The starting design is a 93-residue helical minibinder set against the ligand binding domain-containing protein of the AsnC/Lrp transcription regulator family from Alphaproteobacteria. All structures and binding outcomes here are computational estimates, and none has been measured.

Target sequence: MTNGLHRHGAFDHYAAQTTLQEISMKPIFVQLQCAPGKTYDVADAIYQTELVSELYSTSGDYDLLLKVYIEEGQDIGKFINDNIANIPGIVRSLTTLTFKAF

Starting binder: MELKEILRLLSRYYAQQGVSLEEFIKMFNKLASKGFTPIETALILFAVVYENSKKRYEKLWEKISKIDKEATKSEKFKEALKELSEEFKKLAQ

Predicted structure:
């Protein structure tokens, strides 16, 4: 019987709810230009990260469009470098921040 | 992995599914009212994401479920998973 933990457990829920209320997730968009013949390899690697909400192939100067949710205050440059830009086959990337959803 | 980090990660994946923060907190509080600890609640909610996108979130589930494997085996966990998966399907998109 861990009766003393019952009161502690209730405190843990309050702390958890406080943490959740402080979290704010916002989307950003990343466009990737891929080396010739590498677009599908890059897309697969992106998919395997499990960090991308939506992934599309696109026409124009870029080959892929990603929608990614980022926590407010997160170091976006580091997130991109650690999870996206290090994938072989990416020539360049363009990150578009968002400010307000309508 | 600390609870705070777990909650931040969980929030990211629910946002990715189109679930508002308000609805996510409502789901969290419903499980808390059933007597689940915050860790158990987080595990159930990760299982919900996994159940609805299995091939997409397999690595995440394998990593997260190891935090408390015994909790994931209980009947009350499985019942909550089923109930919240049905609610999740109504909210996602």
């Amino acid at each position: 019987m861990t009766n003393g933990l019952h009161r502690h457990g209730a405190f843990d829920h309050y702390a958890a709810q406080t943490t959740l209320q402080e979290i704010s997730m916002k989307p950003i968009f990343v466009q990737l230009q891929c080396a010739p013949g590498k677009t599908y390899d890059v897309a697969d690697a992106i998919y395997q990260t499990e960090l991308v909400s939506e992934l599309y192939s696109t026409s124009g100067d870029y080959d892929l469009l990603l929608k990614v949710y980022i926590e407010e205050g997160q170091d976006i440059g580091k997130f991109i470098n650690d999870n996206i830009a290090n994938i072989p086959g990416i020539v360049r990337s363009l990150t578009t921040l968002t400010f307000k959803a309508f | 992995m600390e609870l705070k980090e777990i909650l931040r990660l969980l929030s990211r994946y629910y946002a990715q599914q189109g679930v508002s923060l308000e609805e996510f907190i409502k789901m969290f509080n419903k499980l808390a009212s059933k007597g689940f600890t915050p860790i158990e609640t987080a595990l159930i909610l990760f299982a919900v994401v996994y159940e609805n996108s299995k091939k997409r979130y397999e690595k995440l589930w394998e990593k997260i479920s190891k935090i408390d494997k015994e909790a994931t085996k209980s009947e009350k966990f499985k019942e909550a998973l089923k109930e919240l998966s049905e609610e999740f399907k109504k909210l996602a998109q």

Binder L7, F24, I25, F28, A32 and P38 gather along the target stretch from D12 to L20. On binder helix 1, R8 forms a salt bridge with target E71, while R12, A15 and Q16 face the strand residues M25, S53 and Y69. The binder loop leading into helix 4, with the first turn of that helix, settles around target E50. Each candidate is built on the best design so far, the baseline, and compared with it.

Adding S11F/R56V to the binder should make binding weaker. In the baseline, S11 rests against target I23, and R56 lies against target Y47 while hydrogen bonding to the V52 backbone. The candidate has no reliable placement on the target. Phenylalanine may crowd a space suited to serine, or valine may lack arginine's reach, but the two effects cannot be separated. Neither swap is kept.

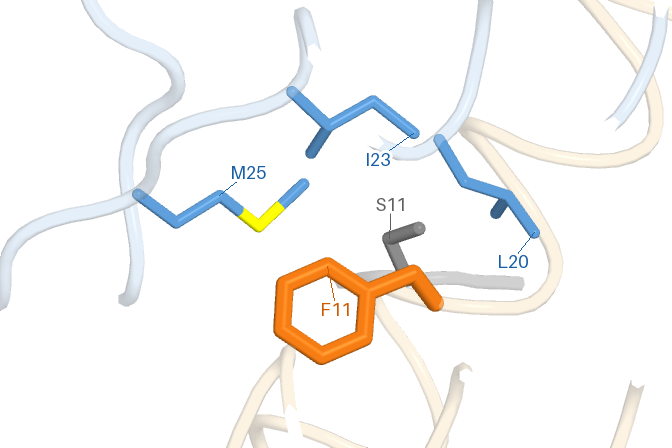
Binder S11F beside target L20, I23 and M25, with the old side chain gray, the new one orange and target residues blue. Only one of the repeated predictions is pictured each time, with dashes for its possible hydrogen bonds; the description keeps to bonds found in a majority of the models.

With F28M/F36N, predicted binding heads sharply downward. Binder F28 normally covers target A16 and L20, and F36 hydrogen bonds through its backbone to target H13. No trustworthy complex emerges. Flexible methionine may cover the nonpolar patch less well than a ring does, and asparagine may reshape the loop. The baseline stands.

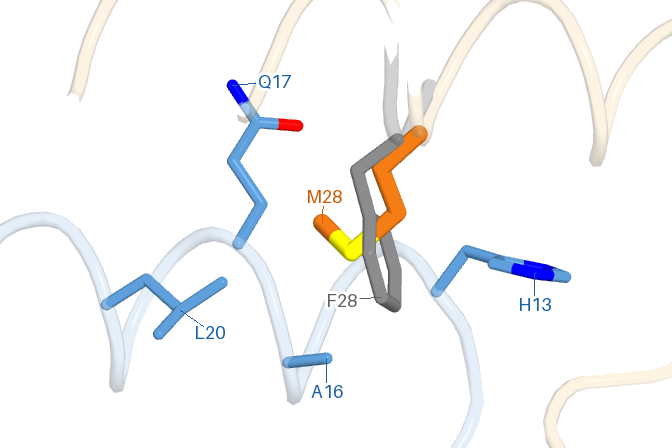
Binder F28M with target H13, A16, Q17 and L20.

For R8K/R12M, the model reports greatly impaired binding. Baseline R8 touches target I23 and pairs with E71, while R12 lies along target M25 and hydrogen bonds to the Y69 backbone. The new contacts are uncertain. Lysine keeps the charge with a shorter reach, and methionine has no side-chain donor, so either could undo a polar link. Both arginines stay.

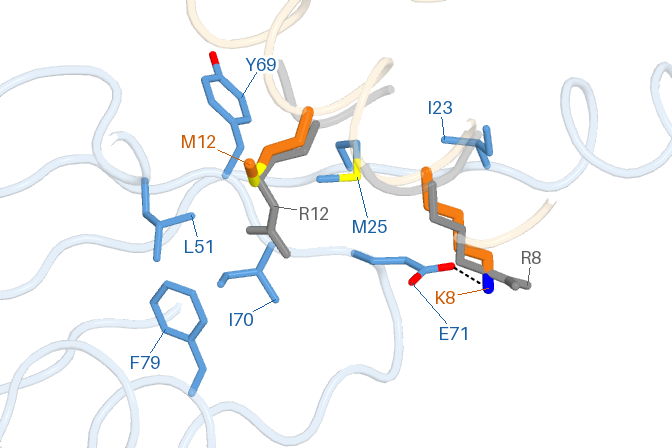
Binder R8K/R12M among target residues including I23, M25, Y69 and E71.

Q16K alone should make binding much weaker. Binder Q16 sits against target S53 and hydrogen bonds to it through its own backbone. With lysine, the binder cannot be placed with confidence. One plausible reason is the cost of bringing a charge into a partly enclosed site without a well-placed partner. The swap is dropped.

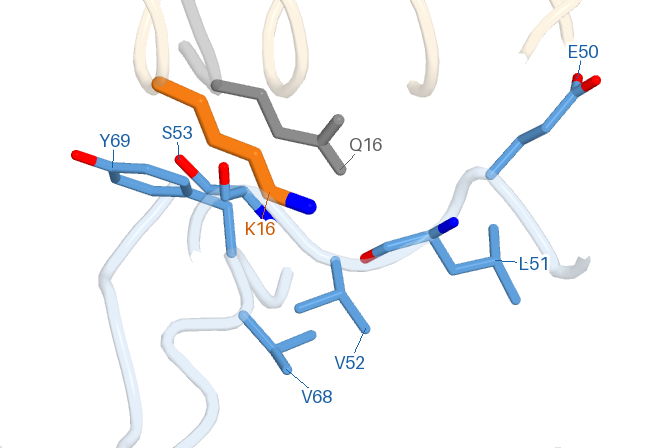
Binder Q16K, laid onto the earlier design's pose, near target L51, V52, S53 and Y69.

With I25Y, predicted binding moves in no clear direction. Isoleucine contacts target L20. Tyrosine keeps that contact, reaches target Q21 and adds a hydrogen bond to the L20 backbone. Extra contacts need not pay, perhaps because a new hydrogen bond merely replaces one with water. The baseline retains I25.

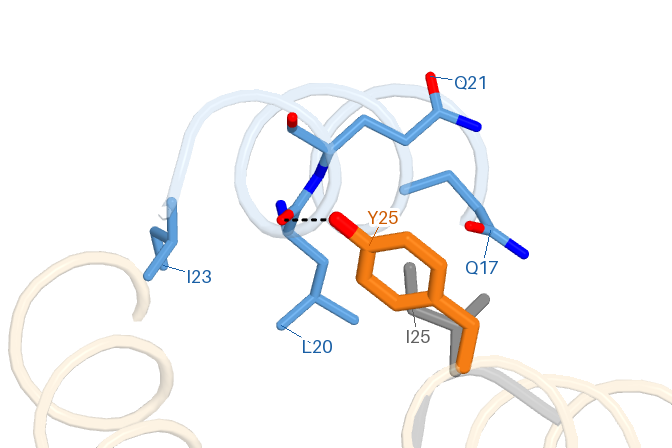
Binder I25Y with target Q17, L20, Q21 and I23.

For A32G, the model reports improved binding. Alanine presses against target H13, whereas glycine only grazes it. The gains appear elsewhere: binder S11 meets target M25, binder I25 meets Q21, and binder N29 meets Q17. Glycine usually costs helix stability, but removing a methyl group here may let helix 2 settle closer to the target. A32G enters the baseline.

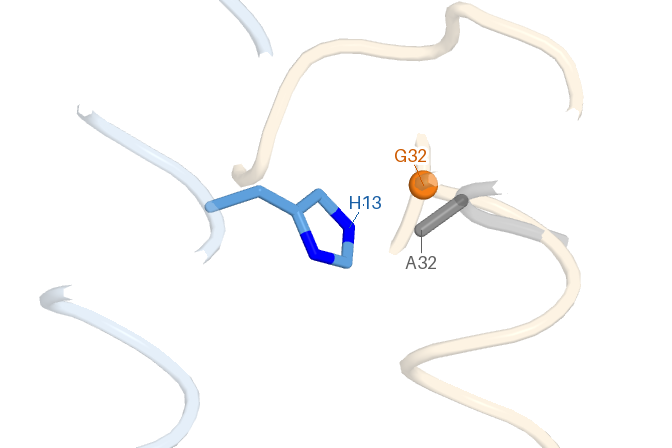
Binder A32G beside target H13.

Adding L7T/R12W should weaken binding greatly. Binder L7 nestles among target A16, T19 and L20, and R12 links target M25 with the Y69 backbone. The candidate yields no dependable arrangement. Threonine is smaller and more polar than leucine, while tryptophan puts a rigid ring where a flexible charged chain was, so either may fit poorly. Both are discarded.

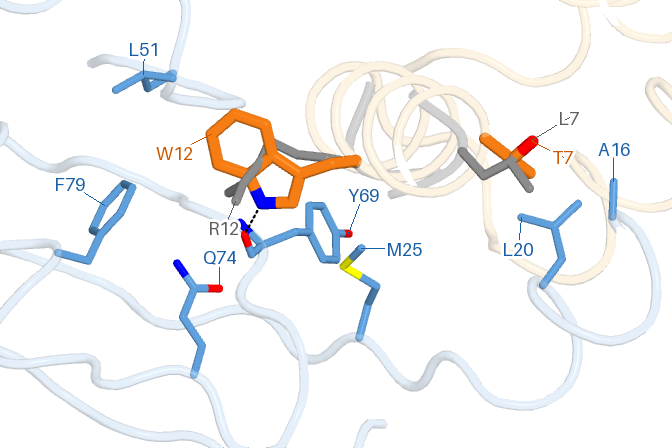
Binder L7T/R12W with target residues including A16, L20, M25, Y69 and F79.

With L7Y/R12A, the predicted direction is steeply downward. The same contacts are at stake, with the size changes reversed, and the bound position is again unresolved. Tyrosine may overfill the space by target A16 and L20, and an alanine side chain cannot hydrogen bond to target Y69. The baseline is unchanged.

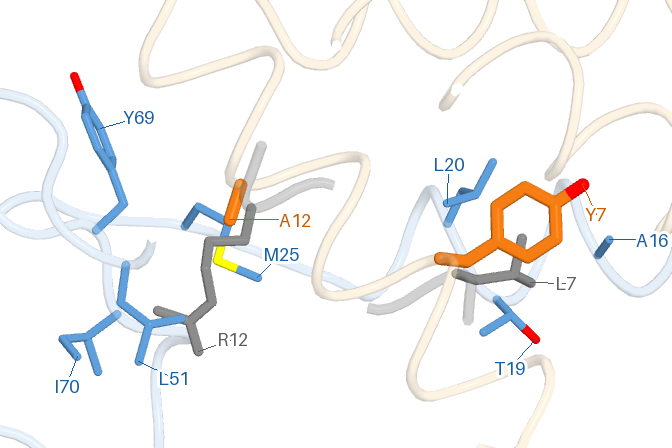
Binder L7Y/R12A, laid onto the earlier design's pose, near target A16, T19, L20, M25 and Y69.

For L7M/Y57K, modelled binding is severely impaired. This pair alters the leucine on the target helix and the tyrosine that leans on target E50, and no credible docking results. Methionine is still nonpolar, and lysine might seem a natural partner for glutamate, so shape may matter more than chemical class at one or both sites. Neither swap survives.

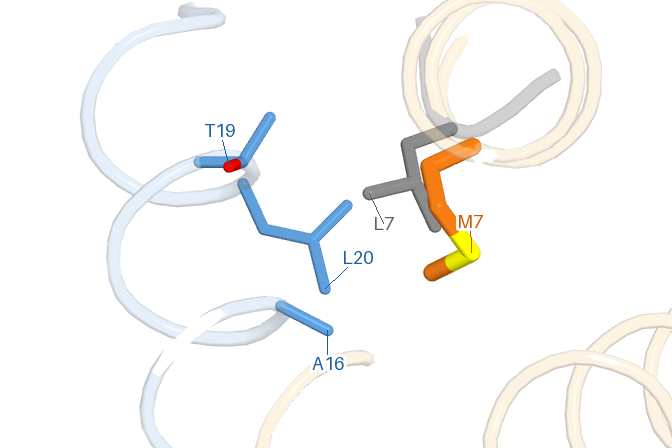
Binder L7M with target A16, T19 and L20.

Introducing R12K/K59R should make binding far weaker. Baseline R12 engages target M25 and Y69, while K59 hydrogen bonds to the target Q48 backbone and holds E50 through packing and its own backbone. Both swaps preserve charge, yet the model cannot settle on a complex. Positive charge alone appears insufficient, and the pair is set aside.

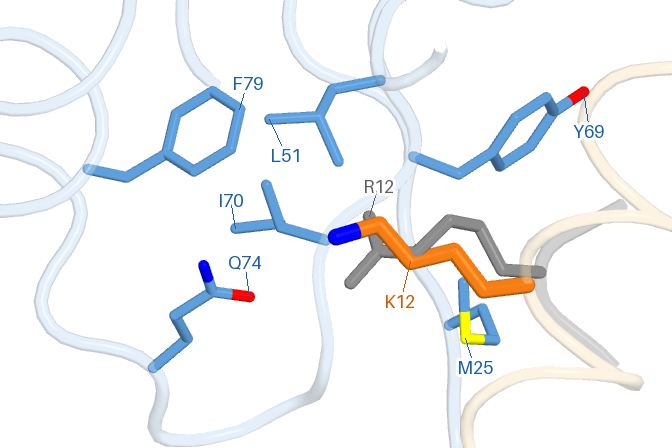
Binder R12K with target M25, L51, Y69, I70, Q74 and F79.

With I25V/K59R, predicted binding stays about level. Valine keeps the contact with target Q21 but loses L20. Arginine preserves the lysine's contacts and adds packing and a further hydrogen bond at target Q48. The baseline stays, but the comparison is useful: since K59R is tolerated here, R12K is the likelier cause of the previous loss. Position 12 may need arginine's broad, flat hydrogen bonding group.

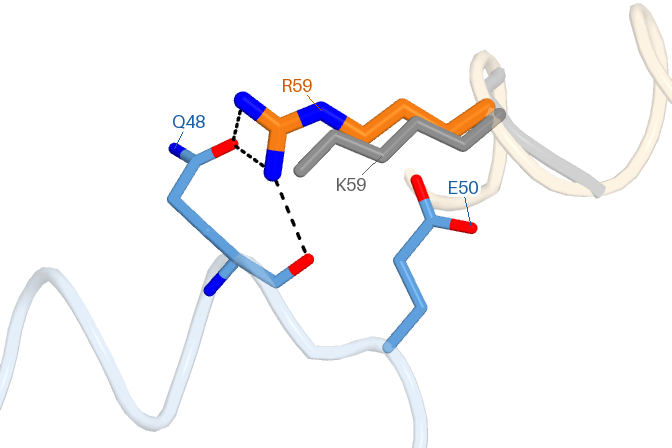
Binder K59R beside target Q48 and E50.

For L21N/N29S, the model reports improved binding. Binder position 21 only brushes target L20 and I23 with either side chain. At position 29, simple contact with target Q17 becomes a hydrogen bond. Binder F28 also reaches Q17, and the G32 backbone bonds to target H13. A snugger fit of helix 2 would explain this, though neither swap can be credited alone. Both join A32G in the baseline.

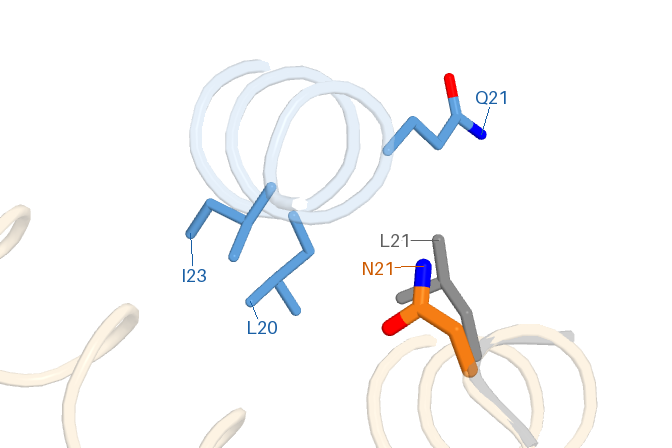
Binder L21N with target L20, Q21 and I23.

Adding P38A/L60A should make binding tighter. Proline touches target D12, H13 and A16, whereas A38 keeps only H13. Position 60 retains its hydrogen bond to target E50, which uses the binder backbone. Elsewhere, binder R12 gains contact with target L51, binder N21 bonds to the I23 backbone, and the binder F28 backbone bonds to H13. Binder R8, R56 and Y57 lose their packing against target E71, Y47 and E50, respectively. This mixed exchange suggests a small shift in seating but does not clearly explain the gain. Both swaps are carried forward.

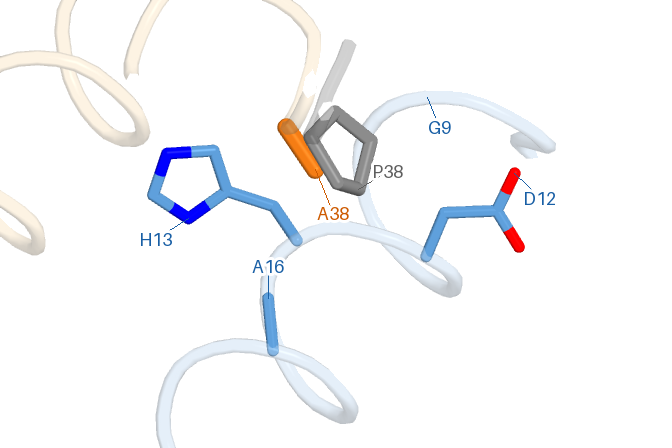
Binder P38A with target G9, D12, H13 and A16.

With L3I, predicted binding goes neither up nor down to any clear degree. Leucine just skims target A16, and isoleucine makes no lasting contact. The position seems too peripheral for this change in shape to matter, and L3 stays.

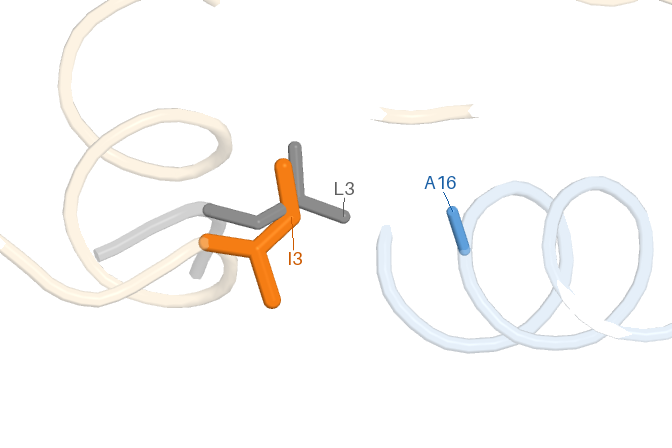
Binder L3I near target A16.

For Q16M/N21G, modelled binding improves. In the current baseline, Q16 lies against target S53 and Y69. Methionine keeps both and extends to L51 and V52. Glycine gives up the hydrogen bonds from N21 to the target L20 and I23 backbones, while the bond from binder S29 to target Q17, which comes and goes between models, reappears. Together with Q16K, this suggests that position 16 suits a flexible, uncharged side chain, although glycine's share is not isolated. Both swaps enter the baseline.

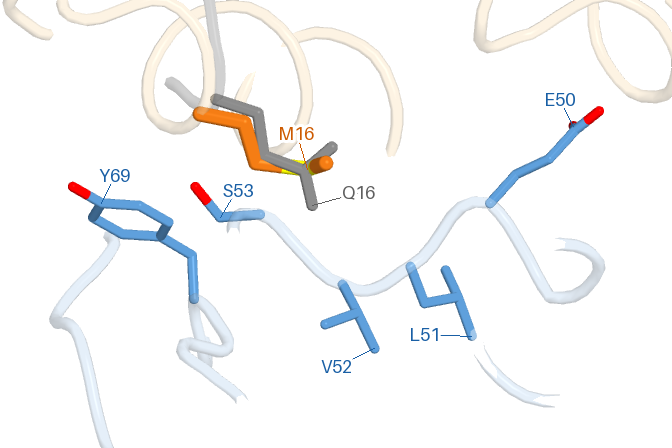
Binder Q16M with target E50, L51, V52, S53 and Y69.

Adding I25V/K59R to this baseline should leave binding about the same. This time valine keeps both target L20 and Q21. Lysine already makes the hydrogen bonds to target Q48, so arginine adds only packing there, and binder M16 loses touch with target L51. The pair appears neutral in both backgrounds and is not adopted.

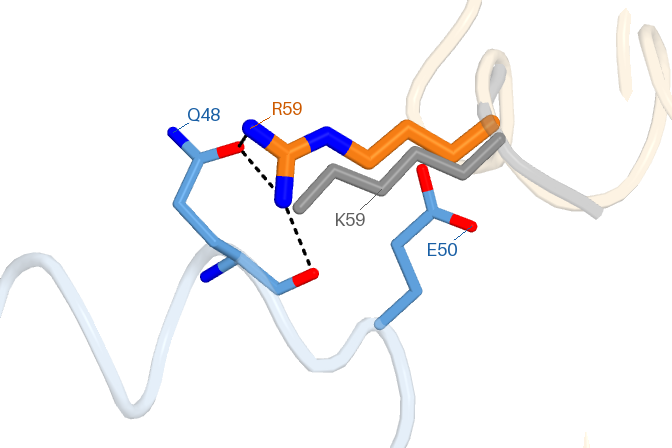
Binder K59R with target Q48 and E50.

The best design overall carries Q16M/N21G/N29S/A32G/P38A/L60A. It has a confidently modelled interface and is predicted to bind far better than the start.

Final binder: MELKEILRLLSRYYAMQGVSGEEFIKMFSKLGSKGFTAIETALILFAVVYENSKKRYEKAWEKISKIDKEATKSEKFKEALKELSEEFKKLAQ

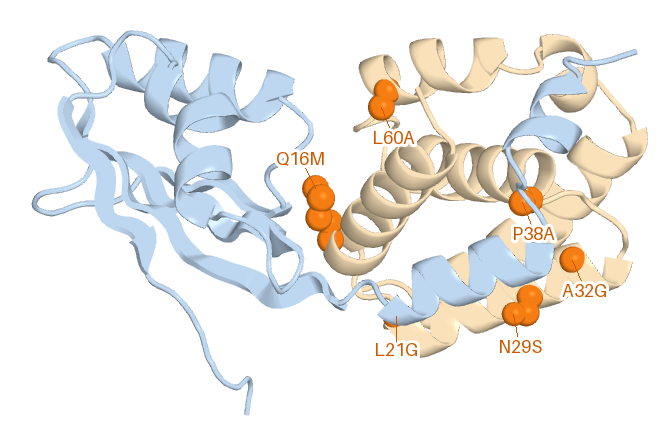
The whole final complex, with the target pale blue, the binder pale orange and side chains that differ from the start as orange spheres.

The predictions favor a binder that covers target A16 and L20 with nonpolar side chains, chiefly L7, F24 and F28, and keeps the residues near target H13 and Q17 small. G32 has direct support as a lone swap, while S29 and A38 are favored as members of pairs. In that arrangement, binder T41 and the backbones of F28 and G32 all hydrogen bond to target H13.

Against the target strands, the favored binder has R8 for the salt bridge to E71, R12 to span M25, F79 and the Y69 backbone, and M16 to lie across L51, V52, S53 and Y69. Target E50 is held largely by the backbone of binder residues 58 to 60, so the placement of that helix end probably matters more than the side chains at 59 and 60. Nearby, binder R56 bonds to the target backbone at V52 and S53.

The predictions argue against lysine at binder position 16. They also caution against replacing L7 or R12, and against S11F/R56V and F28M/F36N, although all of that evidence comes from paired swaps. Positions 3, 25 and 59 tolerate the alternatives tried, with no clear gain in predicted binding.